A tyrosine on a helical face of the target sat in the middle of the binding site, with two arginines and a leucine to one side and a proline and several alanines to the other. The target was a plasmid stabilization protein from Rhizobiaceae, and the binder was a nanobody. Every structure and outcome here came from prediction, with no affinity measured.

The target sequence was: MPTSRKVKWTTTARDDLRSIYSYIAQFDPALADAFVTGLYQKIEALAQLGLTGTKTDHLRDDIRAFTFKERRFFIRVSDETITVLRVKHGRQNISPDDFPESDL

The starting nanobody was: QLQLVESGGGLVQPGGSLRLSCAASGFDFSSYSMAWVRQPHGKGLEYIATIFFEEFLLYYSDSVKGRFTISRDNAKNTLYLQMNSLKPEDTAMYYCARLGYSEGSPTYYKGQGTQVTVSS

Co-folded model of the target and the binder:
Amino acid sequence: MPTSRKVKWTTTARDDLRSIYSYIAQFDPALADAFVTGLYQKIEALAQLGLTGTKTDHLRDDIRAFTFKERRFFIRVSDETITVLRVKHGRQNISPDDFPESDL
Amino acid sequence: QLQLVESGGGLVQPGGSLRLSCAASGFDFSSYSMAWVRQPHGKGLEYIATIFFEEFLLYYSDSVKGRFTISRDNAKNTLYLQMNSLKPEDTAMYYCARLGYSEGSPTYYKGQGTQVTVSS
Repeated sequence: MPTSRKVKWTTTARDDLRSIYSYIAQFDPALADAFVTGLYQKIEALAQLGLTGTKTDHLRDDIRAFTFKERRFFIRVSDETITVLRVKHGRQNISPDDFPESDL
Repeated sequence: QLQLVESGGGLVQPGGSLRLSCAASGFDFSSYSMAWVRQPHGKGLEYIATIFFEEFLLYYSDSVKGRFTISRDNAKNTLYLQMNSLKPEDTAMYYCARLGYSEGSPTYYKGQGTQVTVSS
């Protein structure tokens, strides 16, 4: 049976969500709500199904990723938890500096 | 049965304050984002504040930012709007709304509203 996990969000990942939400909400608050709700539902489904995303070649060994709605989620996976570290636009550059030590 | 009941409206002078409440029932309140929407007489609806179900995400329209504060009490299934420094242009019917999403489109349900009148 797949291992079901709890989802946690770092302060940095929450700040990423605030940026996404605020940008959309200035045009359409209901659309911003729907978009971010979809992001939450996706990561919860991944956690419930025991899915772990894919390896990242140029980041730390313990960072995995997946893409949904043109956003790339960077996650750390343990036996019991998926921790969302960052949510970035799929075309944004990413480096180890994007992951503050306090989140790791 | 889904129900949203607004209260706390009334007549107030410019510069005054009011606190609106919205009692929610018939759904899992804590699982839904909520909003306050207002409609001045003879005009369209305006979203003025939203609060995500993860409460750290908030939106305020430019017309109320800094003067109004949205909050929720999930234990009481209640949404609040604290309105300070009220202006005549804040005169409107105020509605509580539950936000949703269906088939690629945002949806919402709103209550019957509570009137706020700001006048000398």

Residues were numbered sequentially along each chain, without an antibody scheme, which made that central target residue Tyr21. Each design was built on the best one so far, called the parent, and compared with it.

The first design changed Phe56 to Asp in the binder's second loop, CDR2, and underperformed badly in silico. The phenyl ring had rested against target Arg14, Leu17 and Arg18, while its backbone hydrogen-bonded to Arg18. An acid might seem a natural partner for arginines, yet the variant could not be placed reliably. This suggested that their hydrocarbon stems mattered more here than their charges.

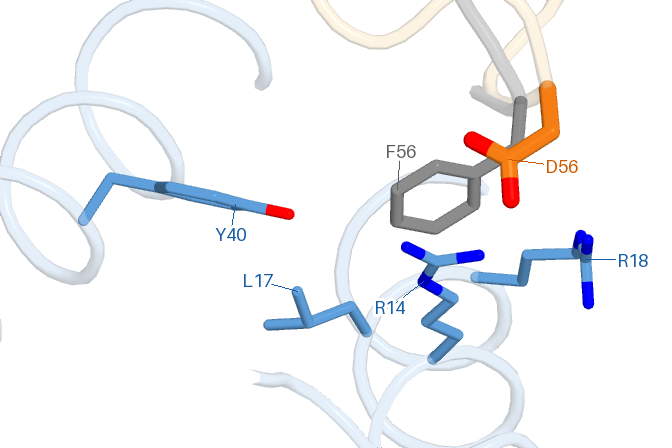
Phe56 to Asp is laid onto the parent's pose beside target Arg14, Leu17 and Arg18, with the old side chain gray, the new one orange and target residues blue. Here and below, any dashes link polar atoms that lie close in one sampled model; the text goes by what most predictions agree on, which may be fewer bonds.

Leu58 to Ile and Tyr59 to Trp, at the end of CDR2, together gave a predicted gain. Position 58 only grazed target Tyr21 either way. Tyr59 had covered target Ala25 and Pro29, and the broader indole also reached Tyr21. That extra surface plausibly helped, though the substitutions were not separated. This design became the parent, despite losing the backbone bond to target Arg18 and the contact between binder Leu57 and target Leu17.

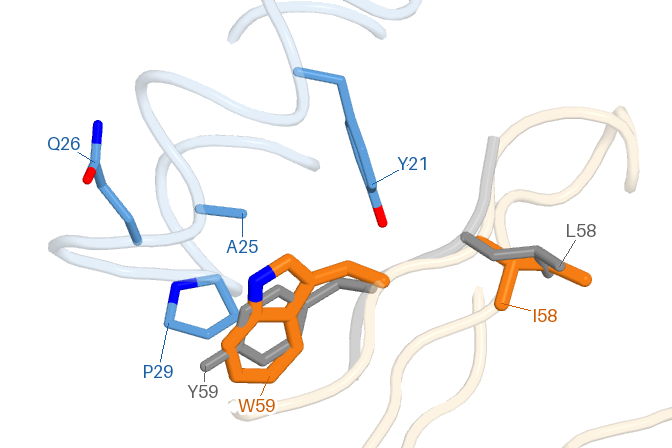
Tyr59 to Trp and Leu58 to Ile are shown with target Tyr21, Ala25, Gln26 and Pro29.

The next design combined Phe53 to Met and Phe56 to Leu with Tyr101 to Phe in CDR3, and was far inferior by the score. Met53 kept target Tyr40 but lost Thr37. Phe101 still met target Ala34, but lacked the hydroxyl for the parent's hydrogen bond to target Lys69. Leu56 added target Trp9 and Tyr40 to its neighbors, so touching more residues was no guarantee of improvement.

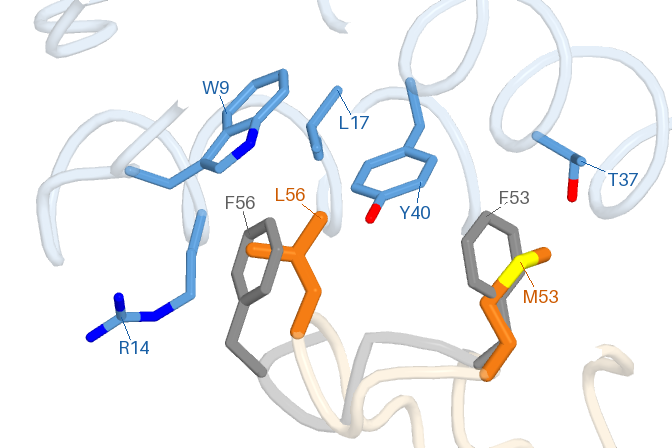
Phe56 to Leu and Phe53 to Met appear near target Trp9, Arg14, Leu17, Thr37 and Tyr40, with the old binder laid onto the new pose.

Changing Ile58 to Pro along with Trp59 to Tyr brought a large predicted loss. No trustworthy pose emerged to replace the one in which the indole lay across target Tyr21, Ala25 and Pro29. Proline may have distorted the strand just as its neighbor became smaller.

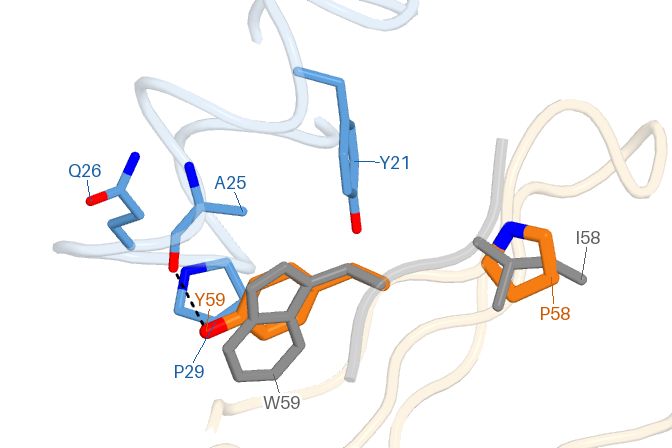
Trp59 to Tyr and Ile58 to Pro are drawn beside target Tyr21, Ala25, Gln26 and Pro29.

Phe56 to Ile, paired with Trp59 to Tyr, was predicted to be severely damaging. The binder's placement was again uncertain. Both side chains shrank, one facing target Arg14 and Leu17 and the other facing Tyr21, Ala25 and Pro29, which could have loosened two patches at once.

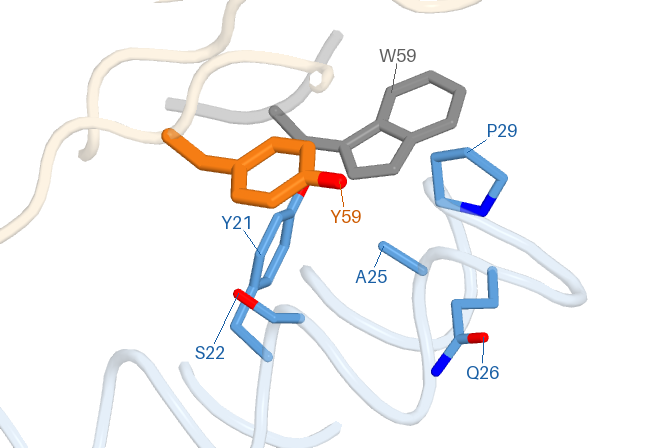
Trp59 to Tyr is shown among target Tyr21, Ser22, Ala25, Gln26 and Pro29.

A design with Ser33 to Asn in CDR1 and Phe53 to Lys underperformed in silico. Asn33 kept the hydrogen bond to target Asp33 and added one to Thr37. Lys53, however, only brushed target Tyr40, where the ring had pressed on both Thr37 and Tyr40. Binder Phe52 also left Thr37 and binder Glu54 left Tyr40, losses that apparently outweighed new contacts elsewhere.

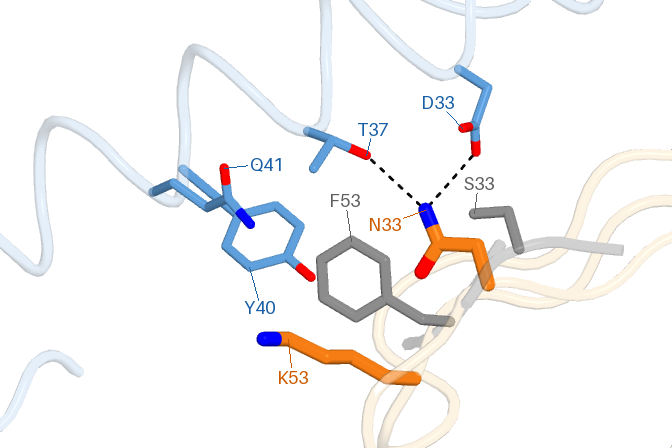
Ser33 to Asn and Phe53 to Lys appear with target Asp33, Thr37, Tyr40 and Gln41.

Ser33 to Gly, on its own, was predicted to be beneficial. Glycine gave up the hydrogen bond and scarcely reached target Asp33. Elsewhere, binder Phe56 regained its backbone bond to target Arg18 and binder Leu57 returned to target Leu17, although binder Phe53 slipped off Thr37. Removing the side chain may have let the neighboring loop settle, and this design became the parent.

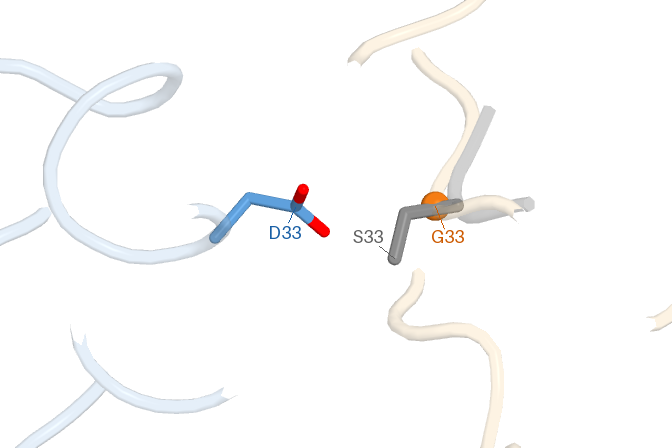
Binder Ser33 to Gly is shown opposite target Asp33.

Phe53 to Gln produced a large predicted loss. Glutamine still touched target Tyr40, but binder Phe52 lost target Thr37, while binder Phe56 and Tyr101 picked up other neighbors. A polar amide was probably a poor replacement for a phenyl ring against the target's tyrosine.

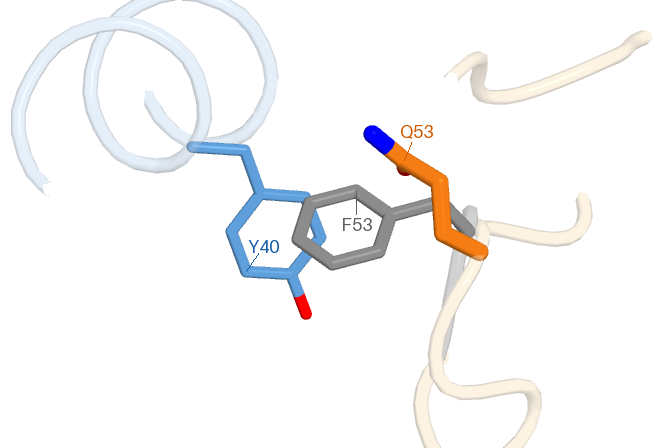
Phe53 to Gln is drawn by target Tyr40, with the old binder laid onto the new pose.

With Phe52 to Tyr and Trp59 to Tyr, the next design was far inferior by the score. Phe52 had nestled among target Tyr21, Val36, Thr37 and Tyr40, and the variant yielded no dependable pose. A hydroxyl may have been hard to bury there. Trp59 to Tyr had now featured in three poor designs, but never alone, and the starting nanobody had docked with that tyrosine.

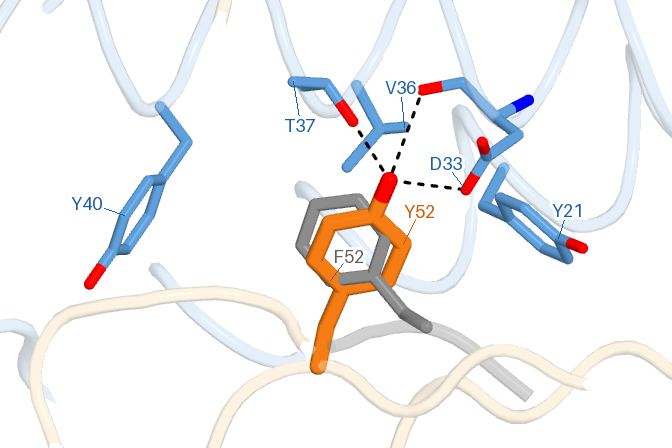
Phe52 to Tyr is shown among target Tyr21, Asp33, Val36, Thr37 and Tyr40.

Ile51 to Met with Phe56 to Glu was predicted to be strongly deleterious. Ile51 had only skimmed target Tyr21, whereas Phe56 had lain along target Arg14, Leu17 and Arg18. The new complex was too uncertain to interpret, but it echoed the earlier acid at position 56.

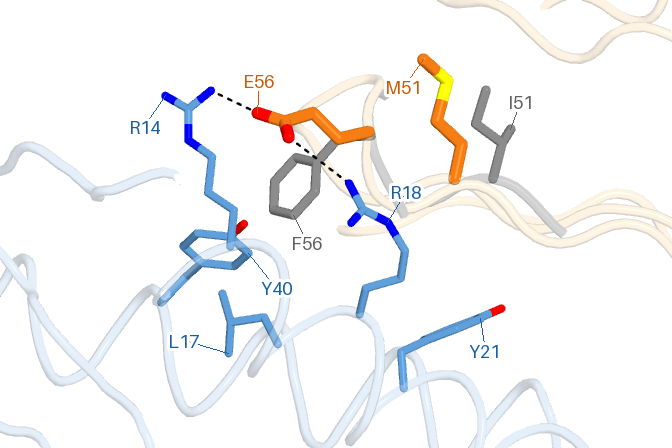
Phe56 to Glu and Ile51 to Met appear beside target Arg14, Leu17, Arg18 and Tyr21.

A design combining Glu55 to Ser, Ile58 to Leu and Tyr101 to Val outperformed the parent in silico. Position 55 had no lasting target contact before or after. The restored Leu58 lightly touched target Tyr21 and Ser22, and Val101 met target Ala34 as tyrosine had. These contacts did not explain the gain, and all three substitutions passed into the new parent.

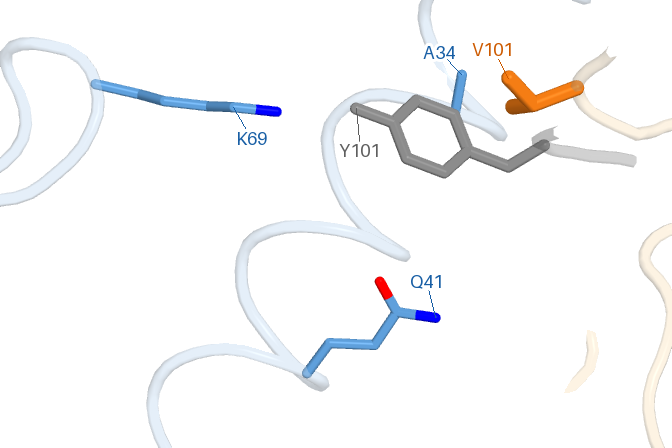
Tyr101 to Val is shown with target Ala34, Gln41 and Lys69.

Phe53 to Gln, Phe56 to Asn and Leu57 to Phe together gave a large predicted loss. Gln53 held target Tyr40 but not Thr37, and Asn56 retained only the backbone bond to target Arg18. Phe57 reached target Arg14 while leaving Tyr21, so a ring one position along did not rescue this combination.

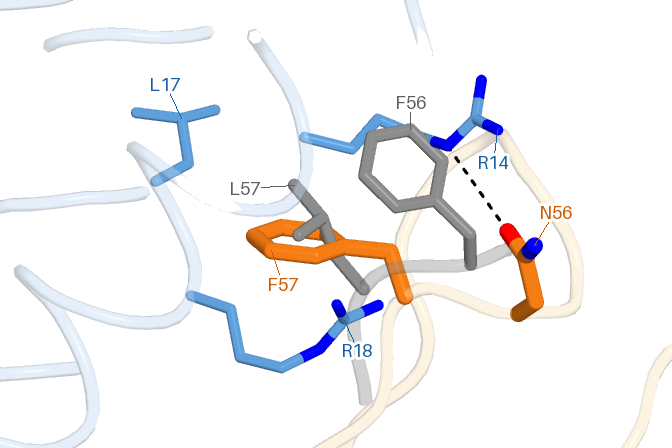
Leu57 to Phe and Phe56 to Asn are drawn near target Arg14, Leu17 and Arg18, with the old binder laid onto the new pose.

Thr50 to Ser, at the foot of CDR2, was predicted to be neutral. Both side chains hydrogen-bonded to target Tyr21, suggesting that threonine's methyl group contributed little. The parent kept its threonine.

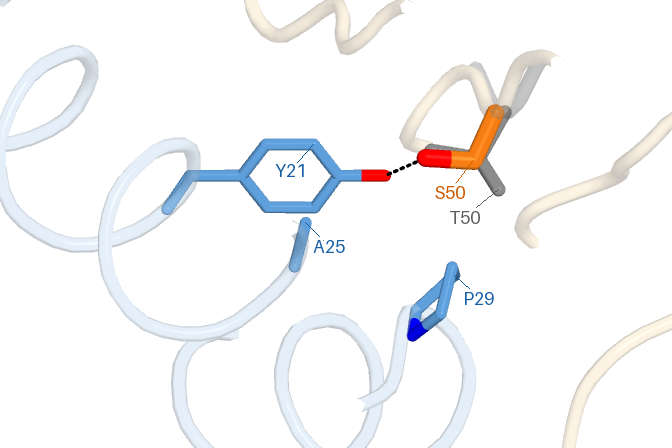
Thr50 to Ser appears with target Tyr21, Ala25 and Pro29.

Phe56 to Leu, this time alone, underperformed by a wide margin in silico. The backbone bond to target Arg18 survived, but the packing against Arg14, Leu17 and Arg18 did not. Binder Phe52 also lost target Tyr21, and binder Phe53 lost target Tyr40. Hydrophobicity alone seemed insufficient without the reach and flat face of the ring.

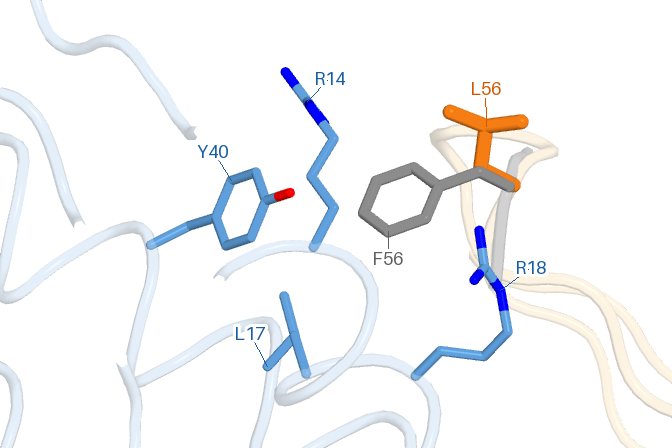
Phe56 to Leu is shown beside target Arg14, Leu17, Arg18 and Tyr40.

In CDR3, Leu99 to Tyr was inferior by the score. Leucine had touched target Asp33, and tyrosine extended to Pro29 and Ala30 as well. The contacts left the loss unexplained, though the ring may have crowded this part of the helix.

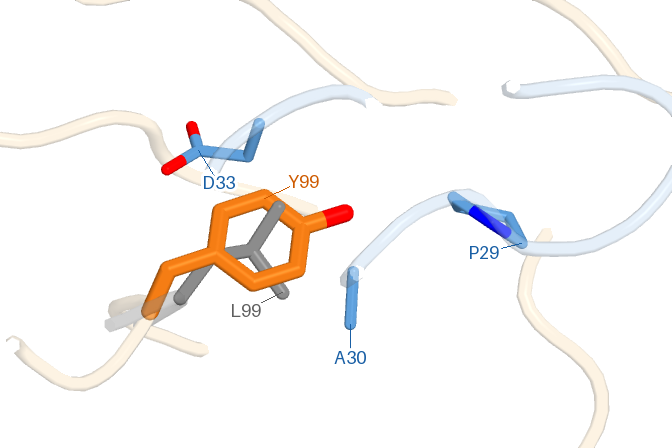
Leu99 to Tyr is drawn against target Pro29, Ala30 and Asp33.

Phe52 to Ser was predicted to be damaging. The ring had spanned target Tyr21, Asp33, Val36, Thr37 and Tyr40, while serine hardly reached Tyr21. Binder Leu57 picked up target Val36, but probably could not fill the space left by so large a nonpolar group.

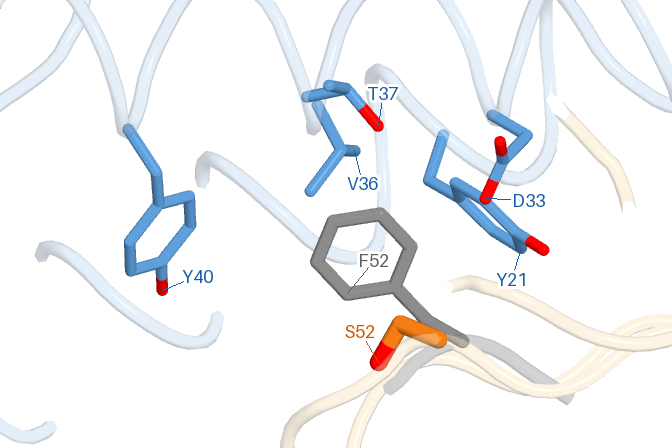
Phe52 to Ser appears among target Tyr21, Asp33, Val36, Thr37 and Tyr40.

Thr107 to Gln, late in CDR3, was predicted to be tolerated, with essentially no change. Neither residue made steady contact with the target, which fitted that result, and the parent stayed as it was.

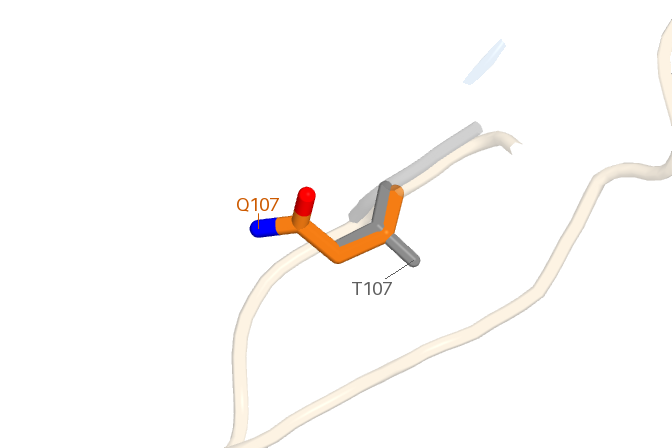
Thr107 to Gln is shown with no target residue close enough to draw.

Leu57 to Trp led to a large predicted loss. Tryptophan kept leucine's target partners, Leu17, Arg18 and Tyr21, and new contacts appeared elsewhere, including a hydrogen bond from binder Trp59 to the backbone of target Ala25. But binder Phe56 lost its packing against target Arg14, Leu17 and Arg18, as though the bulky indole had pushed its neighbor aside.

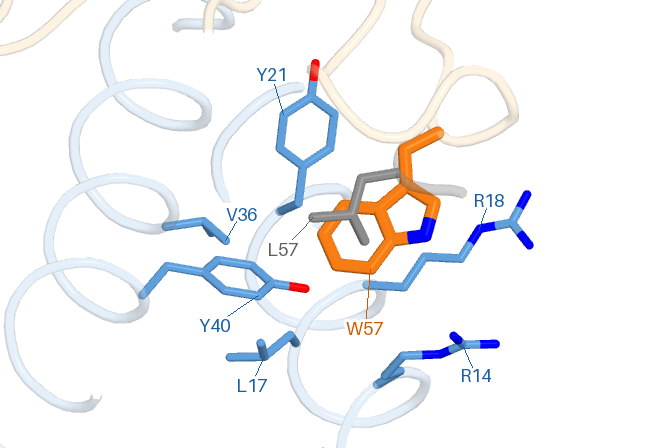
Leu57 to Trp is drawn with target Arg14, Leu17, Arg18, Tyr21, Val36 and Tyr40.

Phe56 to Arg was predicted to be deleterious. Only the backbone bond to target Arg18 remained at that position, and binder Trp59 lost target Tyr21 and Gln26. Despite bringing a positive charge near two arginines, it cost less than aspartate or leucine had against their own parents. The missing ring therefore seemed a better common explanation than charge.

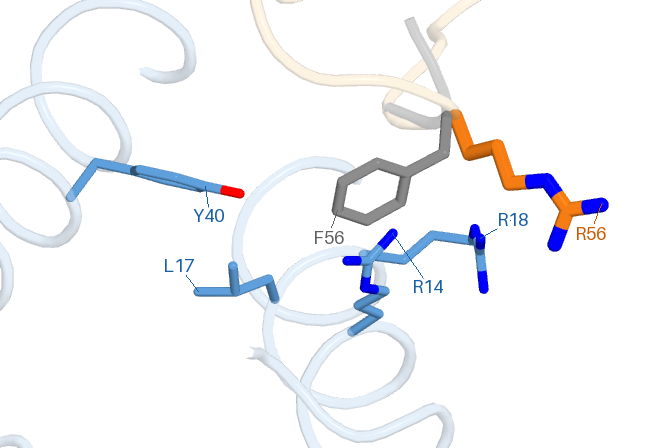
Phe56 to Arg is shown beside target Arg14, Leu17, Arg18 and Tyr40.

The best design overall was the parent that emerged from Glu55 to Ser, Ile58 to Leu and Tyr101 to Val. It differed from the start by Ser33 to Gly, Glu55 to Ser, Tyr59 to Trp and Tyr101 to Val. It was far superior to the start by the score, and its interface was predicted with confidence.

Its sequence was: QLQLVESGGGLVQPGGSLRLSCAASGFDFSSYGMAWVRQPHGKGLEYIATIFFESFLLWYSDSVKGRFTISRDNAKNTLYLQMNSLKPEDTAMYYCARLGVSEGSPTYYKGQGTQVTVSS

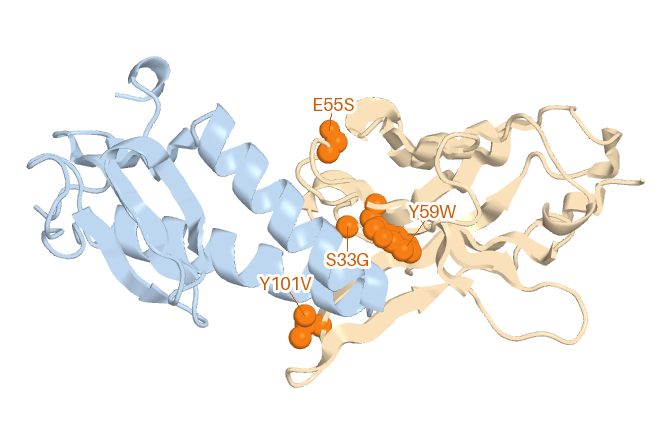
The whole final complex is shown with the target pale blue, the binder pale orange and the side chains that differ from the start as orange spheres.

What the predictions favored against this target was a largely aromatic surface, built around CDR2 and laid across the helices. They favored phenylalanine at binder position 52 between target Tyr21 and Tyr40, at 53 against Thr37 and Tyr40, and at 56 along Arg14, Leu17 and Arg18. Leucine suited binder position 57, where it left room for the neighboring ring. Tryptophan at 59 covered the target from Tyr21 to Pro29, although its benefit was never isolated.

Around that core, the predictions preferred modest binder residues: glycine at 33, a small hydroxyl-bearing side chain at 50 for target Tyr21, and leucine over tyrosine at 99, with valine sufficient at 101. They disfavored trading the core phenylalanines for smaller, polar or charged residues, even acids facing the target's arginines, and they disfavored extra bulk at 57 or 99, even when it added contacts.